# Side-chain swaps in an antibody Fv directed at ThiS

The target was the sulfur carrier protein ThiS from Bacteroidales.

Target sequence: MNITINDVPLTLPSGSMLSDALAAKEIKLSGIATALNGTVIPAGRRQSTPLSEGDKIVIIKAFYGG

Starting Fv, numbered sequentially along each chain: VH: QVQLQESGPGLVKPSETLSLTCTVSGGSVSDGYYKWGWIRQPPGKGLEWIGSIDYSGSTYYNPSLKSRVTISVDTSKNQFSLKMNSMTAADTAVYYCARGRHVFVEGPSPAVGFYWSYWGQGTLVTVSS VL: QSALTQPPSVSGAPGQRVAISCTGSSAFDPDEFVVHWYQQLPRTAPKLLIYGNSKRPSGVPDRFSGSQSGTSASLVITGLQPEDEADYFCQSYDSSLDALVFGTGTKVTVL

In silico complex, binder last:
């Protein structure tokens, strides 16, 4: 399936989670917020948030743990 | 609908410790989408954020108060609490508990904010000299 | 010496438009400036009015609107009504303090 992180394309296996996308790009997890299709997904939900074809992930600097 | 209710003493002696508890109903303190916070307002004055706690127990404190504030969560009772040491007359205020979350703002420079969507009714704490 | 400055008071007649400014200090980064607004009726808790600069929660009338440009934000009330007489606070995050901060507050008086 094909998704984007900050408008950069990424291909992942079907059934991948948000945490898998962050790991695939070797993104440092401290001090960030992640939004999936315009909704902030807190760090505690990244491993249980499934991705779908065409999903848009935005990574932003966050204050107090995102 | 989520509801928050503050409880604790309305009167505290100078130099003593304030302890307040917020009881959450219609929602869960373990919900990872939210942070739980304390905000105070001296009579006739503005609002001051004291601190926040999330589902994992991570705390965030106003630096002006950090040395004397402890916030904790009790998931078994669905509550979170405020402890504030060394109370003075300047700490006389209405104390609110609140639930908040992040919001994503799209635009040329995407950004994240944090806001308080639900508030308790507030409890007046008087520090009597 | 709040990081978010509001006028102490504004007033208008019923049906008029009033605007409340919220101005961040030079410590705010314009690219990260997000403002929320709360209405506080007399002797009540604050209530969320606007979040994420311009979003209205369910139940807030569309005569309330918010905007942001640079390190300034504005709350506008059109069709001013007697029940709008309240205190209004903006709120943001101040990265220089690592703290959530509220504005100085504005009392709206309906004439």

Every structure described here was computed, and each binding outcome was inferred from those predictions without any measurement.

## 1. VH R101S/F104A

With VH R101S/F104A in place, the Fv was predicted to bind far worse than the starting design, which remained the reference. VH Phe104, in CDR-H3, had rested against target Ala35, Gly38, Val58 and Ile60, whereas VH Arg101 only grazed target Val40. The variant could not be placed reliably on ThiS. Removing an aromatic ring from a nonpolar patch was a likely cause, although the two swaps were not separated.

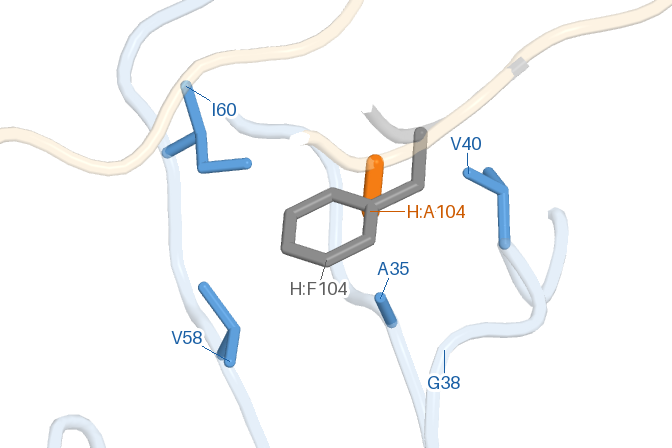
VH F104A beside target Ala35, Gly38, Val58 and Ile60, with the old side chain in gray, the new one in orange and target residues in blue. These views use one predicted model apiece and draw its polar contacts as dashes; the description keeps to bonds found in a majority of the models.

## 2. VH Y33W

When VH Y33W was modeled, the complex was stabilized, and this variant became the reference. The CDR-H1 tyrosine had lain against target Pro42 and Arg45. Tryptophan kept those contacts and also reached target Thr39 and Ile41. Its larger ring system probably helped by burying more of this target loop.

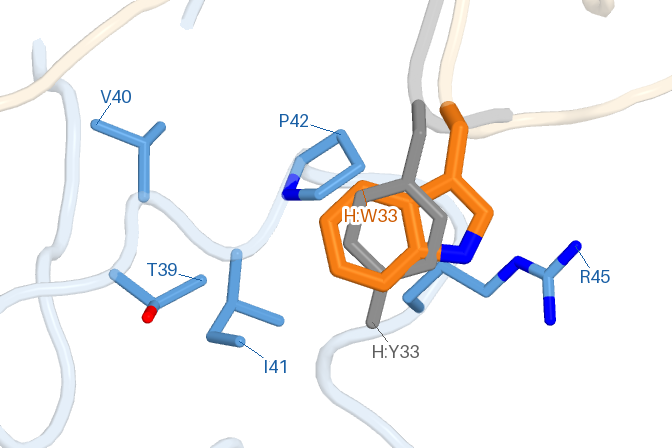
VH Y33W with target Thr39, Ile41, Pro42 and Arg45.

## 3. VH Y55R/F104I

VH Y55R/F104I seemed to hurt predicted binding severely and was discarded. In CDR-H2, VH Tyr55 had leaned on target Gly44. Arginine hydrogen-bonded to that residue's backbone but brought a positive charge close to target Arg45, whose salt bridge with VH Asp31 disappeared. VH Ile104 kept target Gly38 and Ile60 and added Val40, but lost Ala35 and Val58. Charge repulsion and poorer coverage of the nonpolar patch may both have contributed.

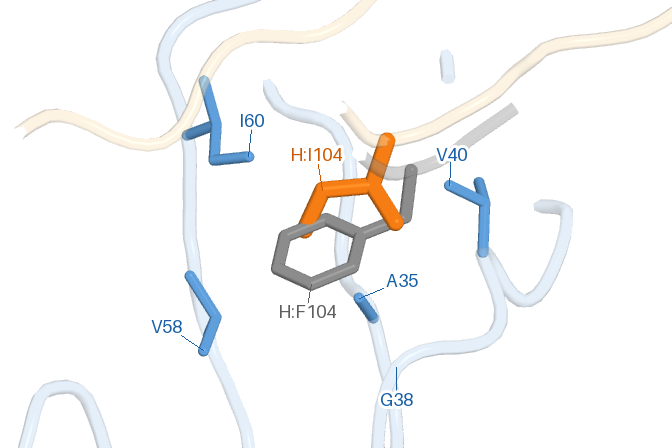
VH F104I with target Ala35, Gly38, Val40, Val58 and Ile60.

## 4. VH R101L

The VH R101L form was predicted to grip the target less tightly than the reference and was not kept. The arginine had only brushed target Val40, and leucine made no consistent contact with ThiS. So small a change at the interface did not explain the loss; the arginine may have supported the shape of CDR-H3.

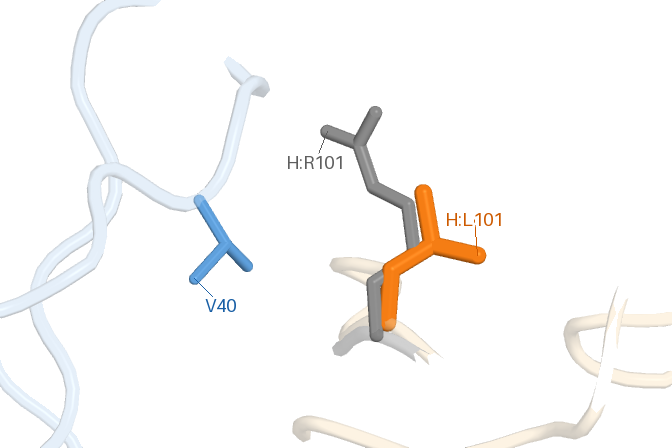
VH R101L shown with target Val40.

## 5. VH A111S/G113A

Carrying VH A111S/G113A, the Fv was expected to bind less readily, so the reference stood. VH residue 111 remained at the fringe of target Ile60, and the faint contact between VH Gly113 and target Phe63 faded with alanine. These contacts offered little explanation. Glycine permits backbone angles that alanine disfavors, so strain in CDR-H3 was one possibility.

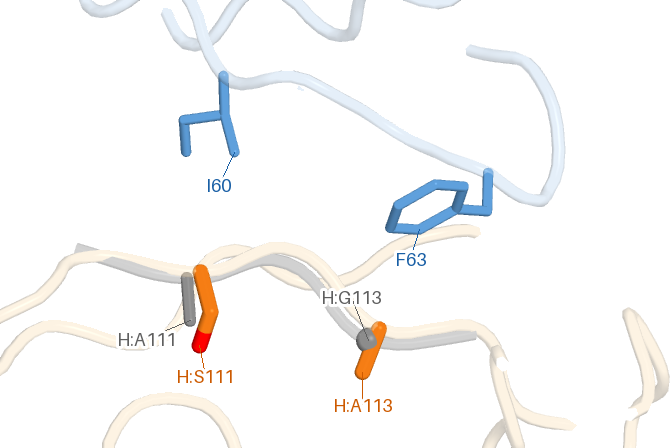
VH A111S/G113A with target Ile60 and Phe63.

## 6. VH H102Y/G113W

The Fv with VH H102Y/G113W was predicted to bind far less avidly than the reference and was dropped. VH His102 had nestled against target Val40, Phe63 and Gly66 and hydrogen-bonded to the Phe63 backbone, while VH Gly113 only skimmed Phe63. No dependable binding geometry emerged for the variant. Both swaps added bulk, which may have crowded the target's C-terminal tail or distorted CDR-H3.

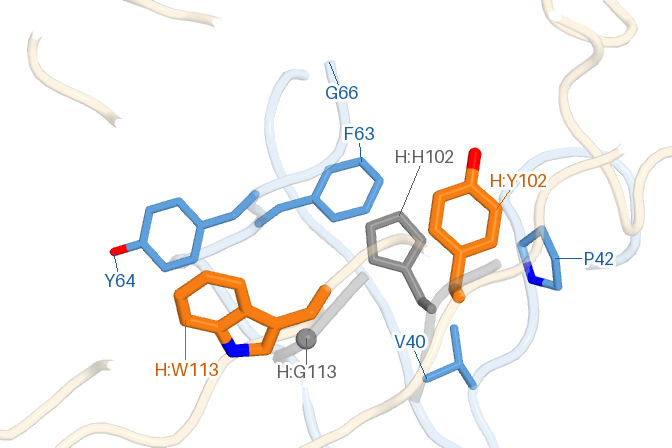
VH H102Y/G113W among target Val40, Pro42, Phe63, Tyr64 and Gly66.

## 7. VH Y60T

With VH Y60T in place, predicted binding was about the same, and the reference was retained. VH Tyr60, in CDR-H2, had sat against target Tyr64; threonine preserved that contact and added a hydrogen bond. Target Tyr64 also gained a backbone hydrogen bond with VH His102 and a contact with VL Tyr93. The ring at VH position 60 thus appeared dispensable, but the added hydrogen bonds brought no net benefit.

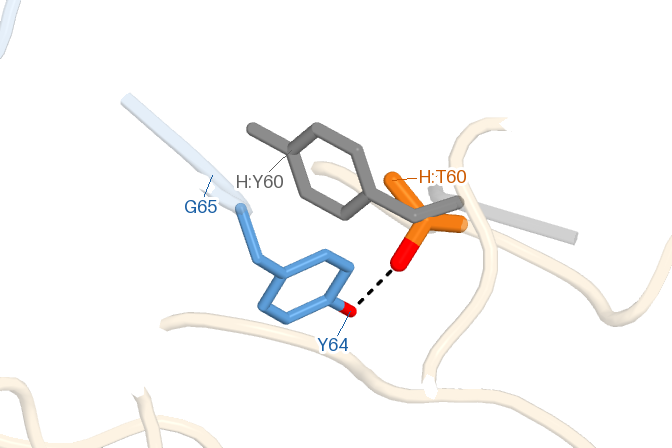
VH Y60T beside target Tyr64 and Gly65.

## 8. VH G32S/Y60D

Modeling VH G32S/Y60D gave a more stable complex, and both swaps entered the reference. VH Gly32 had scarcely reached target Pro42 and Arg45, whereas serine hydrogen-bonded to Arg45. VH Asp60 stayed against target Tyr64 and added a hydrogen bond to it. Elsewhere, VH His102 bonded to the backbone of target Tyr64 and Gly65, and VH Lys35 met Gly65. Because threonine at VH position 60 had bonded to Tyr64 without benefit, the serine was a plausible contributor, but neither swap was tested alone.

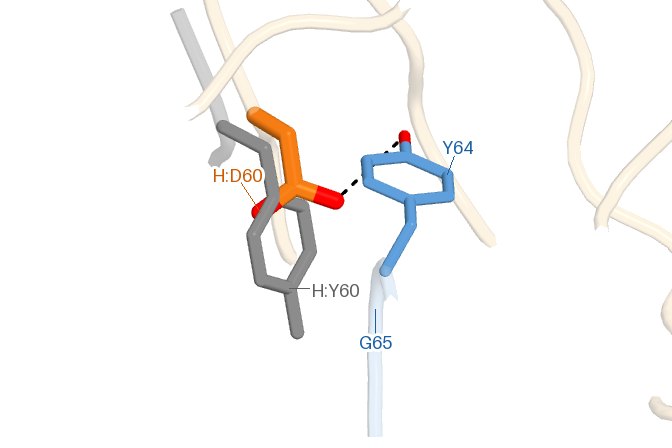
VH Y60D beside target Tyr64 and Gly65.

## 9. VH S32F/P110T

VH S32F/P110T appeared very damaging to predicted binding and was set aside. The swaps removed the VH Ser32 hydroxyl that bonded to target Arg45 and the CDR-H3 proline that lay against target Val58. The resulting model was too uncertain to assign new contacts. Phenylalanine may have been too bulky for the site, and losing proline may have loosened the loop.

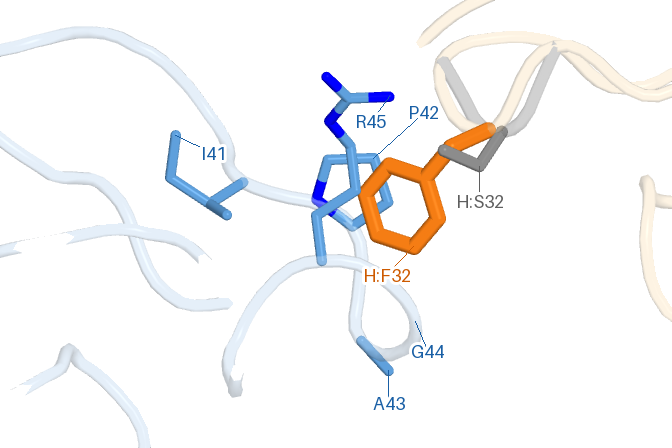
VH S32F, overlaid on the earlier design's pose, with target Ile41, Pro42, Ala43, Gly44 and Arg45.

## 10. VH W33V

The VH W33V form was computed to hold the target far less tightly, so tryptophan stayed. Valine retained contact with target Arg45 but no longer reached Thr39, Ile41 or Pro42. Target Phe63 also exchanged contacts with VH His102 and Val112 for ones with VL Glu32 and Tyr93. Together with variant 2, this suggested that VH position 33 needed a broad ring, and that a small nonpolar side chain could not span the loop.

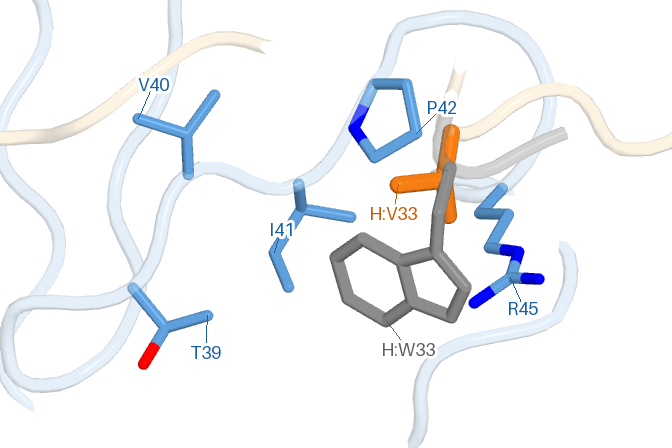
VH W33V with target Thr39, Ile41, Pro42 and Arg45.

## 11. VH A111T

With VH A111T, the Fv was expected to bind about as readily as before, and the swap was not adopted. Threonine, like alanine, made only glancing contact with target Ile60. Target Phe63 lost its packing with VH His102 and Val112 and gained a backbone hydrogen bond to VL Tyr93. Those shifts had also occurred in variant 10, so they were unlikely to have been the main cause of that loss.

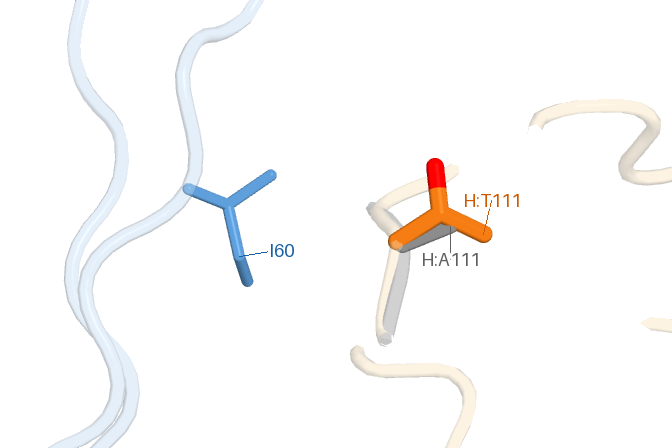
VH A111T shown with target Ile60.

## 12. VH F104R/F114M

The Fv with VH F104R/F114M was expected to bind far less avidly than the reference and was rejected. VH Phe104 had covered target Ala35, Gly38, Val58 and Ile60, and VH Phe114 had supported target Tyr64. The prediction did not settle on a trustworthy complex. Burying arginine's charge against a nonpolar surface would be costly, though the loss of the ring at VH position 114 could also have mattered.

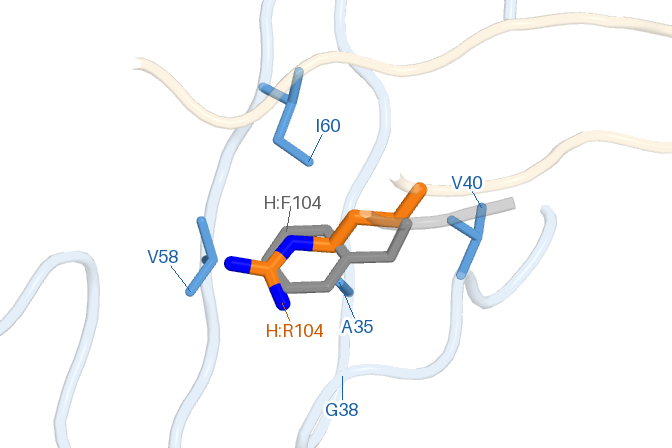
VH F104R with target Ala35, Gly38, Val58 and Ile60.

## 13. VH W33D/P110L

With VH W33D/P110L in place, modeled binding was far worse, and the reference was unchanged. VH Trp33 had spanned target Thr39, Ile41, Pro42 and Arg45, and VH Pro110 had contacted target Val58; the variant had no reliable placement. Aspartate might in principle pair with Arg45, but it offers little of tryptophan's packing surface. That reading agreed with variant 10, although the proline swap may have shared responsibility.

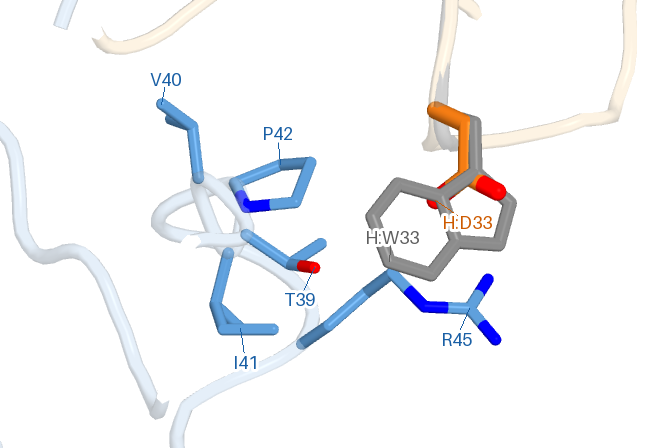
VH W33D, overlaid on the earlier design's pose, with target Thr39, Ile41, Pro42 and Arg45.

## 14. VH H102M/VL Y93V

When VH H102M/VL Y93V was modeled, the complex was stabilized, and the pair was carried forward in a new reference. VH His102 had touched target Val40 and Phe63 and hydrogen-bonded to the backbone of Tyr64 and Gly65. Methionine gave up those bonds and lay along target Val40, Pro42, Tyr64 and Gly65. In CDR-L3, VL Val93 kept the tyrosine's contacts with target Phe63 and Tyr64.

The surroundings also rearranged. Target Phe63 gained VH Trp49 and Asp60 as neighbors, while target Tyr64 lost VH Trp49 and Ser52 but formed a backbone hydrogen bond with VH Lys35. A flexible methionine and a smaller valine may together have seated the tail better; their separate effects were unresolved.

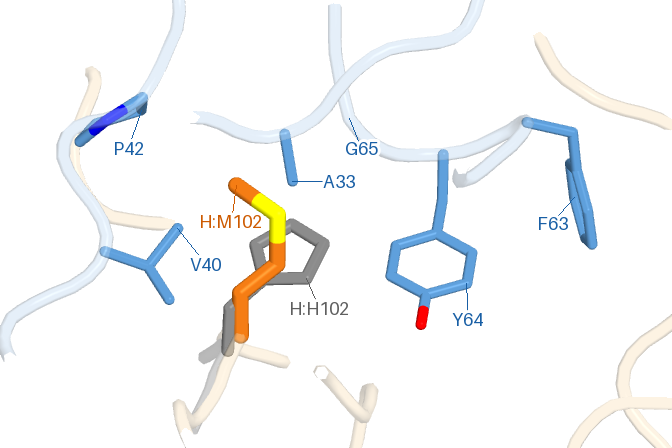
VH H102M among target Val40, Pro42, Phe63, Tyr64 and Gly65.

## 15. VH S32D/P110L

VH S32D/P110L seemed to weaken predicted binding greatly and was not retained. VH Asp32 replaced the serine's hydrogen bond to target Arg45 with a salt bridge. VH Leu110 pressed against target Val58 and Ile60, which proline only grazed in this reference. Meanwhile, VH Phe104 traded target Val58 for Val40, and VH Met102 lost target Pro42. The apparent gains at the swapped sites did not explain the outcome, but leucine may have displaced Phe104 from part of its patch.

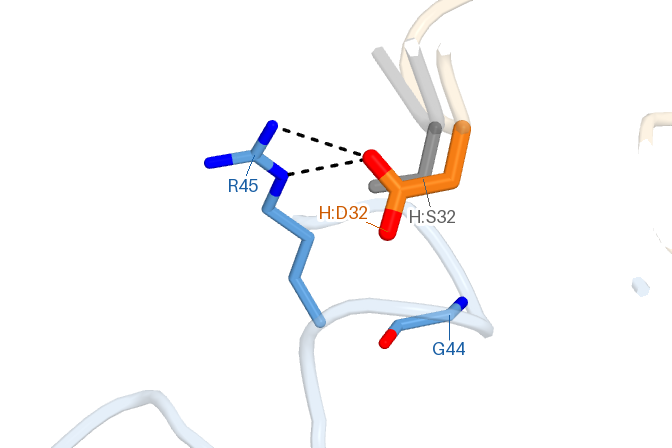
VH S32D beside target Gly44 and Arg45.

## 16. VH K35D/F114E

The VH K35D/F114E form was predicted to grip the target far less tightly and was discarded. VH Lys35 had hydrogen-bonded to the backbone of target Tyr64, but the shorter aspartate found no lasting partner on ThiS. VH Glu114 hardly reached Tyr64, against which phenylalanine had packed, and target Phe63 lost VH Trp49 and Asp60. The paired carboxylates were probably a poor match for this aromatic part of the tail.

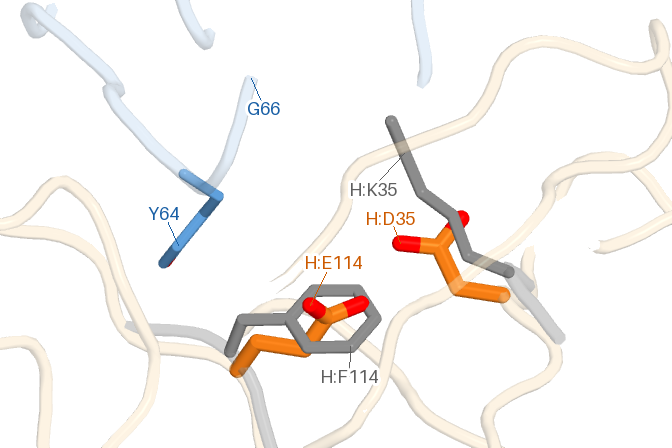
VH K35D/F114E with target Tyr64 and Gly66.

## 17. VH S32R/V103L

Bearing VH S32R/V103L, the Fv was expected to bind less readily, and the reference held. VH Arg32 lay against target Gly44 and Arg45 and bonded to the Gly44 backbone. However, target Arg45 lost both the serine's hydrogen bond and its salt bridge with VH Asp31. VH residue 103 remained marginal to target Val40. As in variant 3, added positive charge near Arg45 was a plausible cause, though it was not isolated.

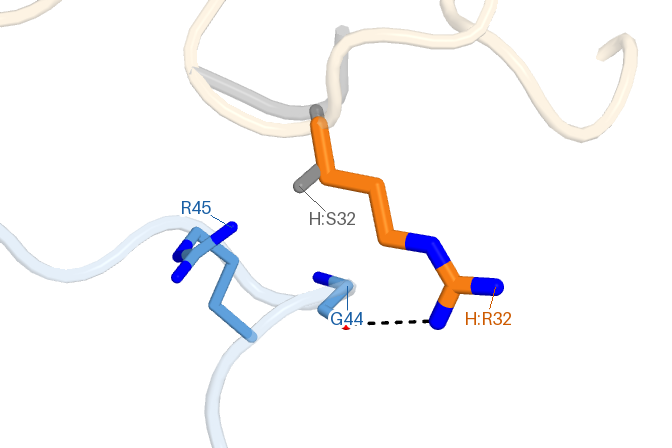
VH S32R beside target Gly44 and Arg45.

## The best design and what the predictions favored

Variant 14 was the best overall, combining VH G32S/Y33W/Y60D/H102M with VL Y93V. It was predicted to bind far better than the starting Fv, and its interface was modeled with confidence.

Final Fv: VH: QVQLQESGPGLVKPSETLSLTCTVSGGSVSDSWYKWGWIRQPPGKGLEWIGSIDYSGSTDYNPSLKSRVTISVDTSKNQFSLKMNSMTAADTAVYYCARGRMVFVEGPSPAVGFYWSYWGQGTLVTVSS VL: QSALTQPPSVSGAPGQRVAISCTGSSAFDPDEFVVHWYQQLPRTAPKLLIYGNSKRPSGVPDRFSGSQSGTSASLVITGLQPEDEADYFCQSVDSSLDALVFGTGTKVTVL

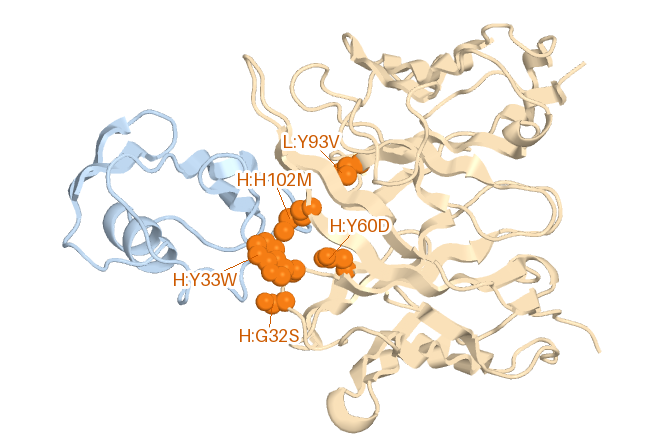
The whole final complex, with ThiS in pale blue, the Fv in pale orange and side chains that differ from the start as orange spheres.

The predictions favored a binder that engaged three parts of ThiS. The target loop from Thr39 to Arg45 was best covered by tryptophan at VH position 33, the only improvement traced to a single swap, with VH Asp31 and Ser32 as acidic and small polar partners for Arg45. The nonpolar patch at target Ala35, Gly38, Val58 and Ile60 suited VH Phe104; every variant that replaced it fared far worse, though each carried another swap. Around target Phe63 and Tyr64, the models preferred a largely nonpolar cradle of VH Trp49, Met102, Val112 and Phe114 with VL Val93 and Leu100, while VH Lys35 bonded to the tail's backbone. VH position 60 accepted small polar residues.

The computed outcomes argued against shrinking the rings at VH positions 33 and 104, adding positive charge near target Arg45, or placing charges where phenylalanines had packed. They also favored leaving VH Arg101, Pro110 and Gly113 alone despite their sparse contacts, although the proline and glycine were changed only in paired swaps. An extra hydrogen bond or salt bridge did not by itself ensure better predicted binding.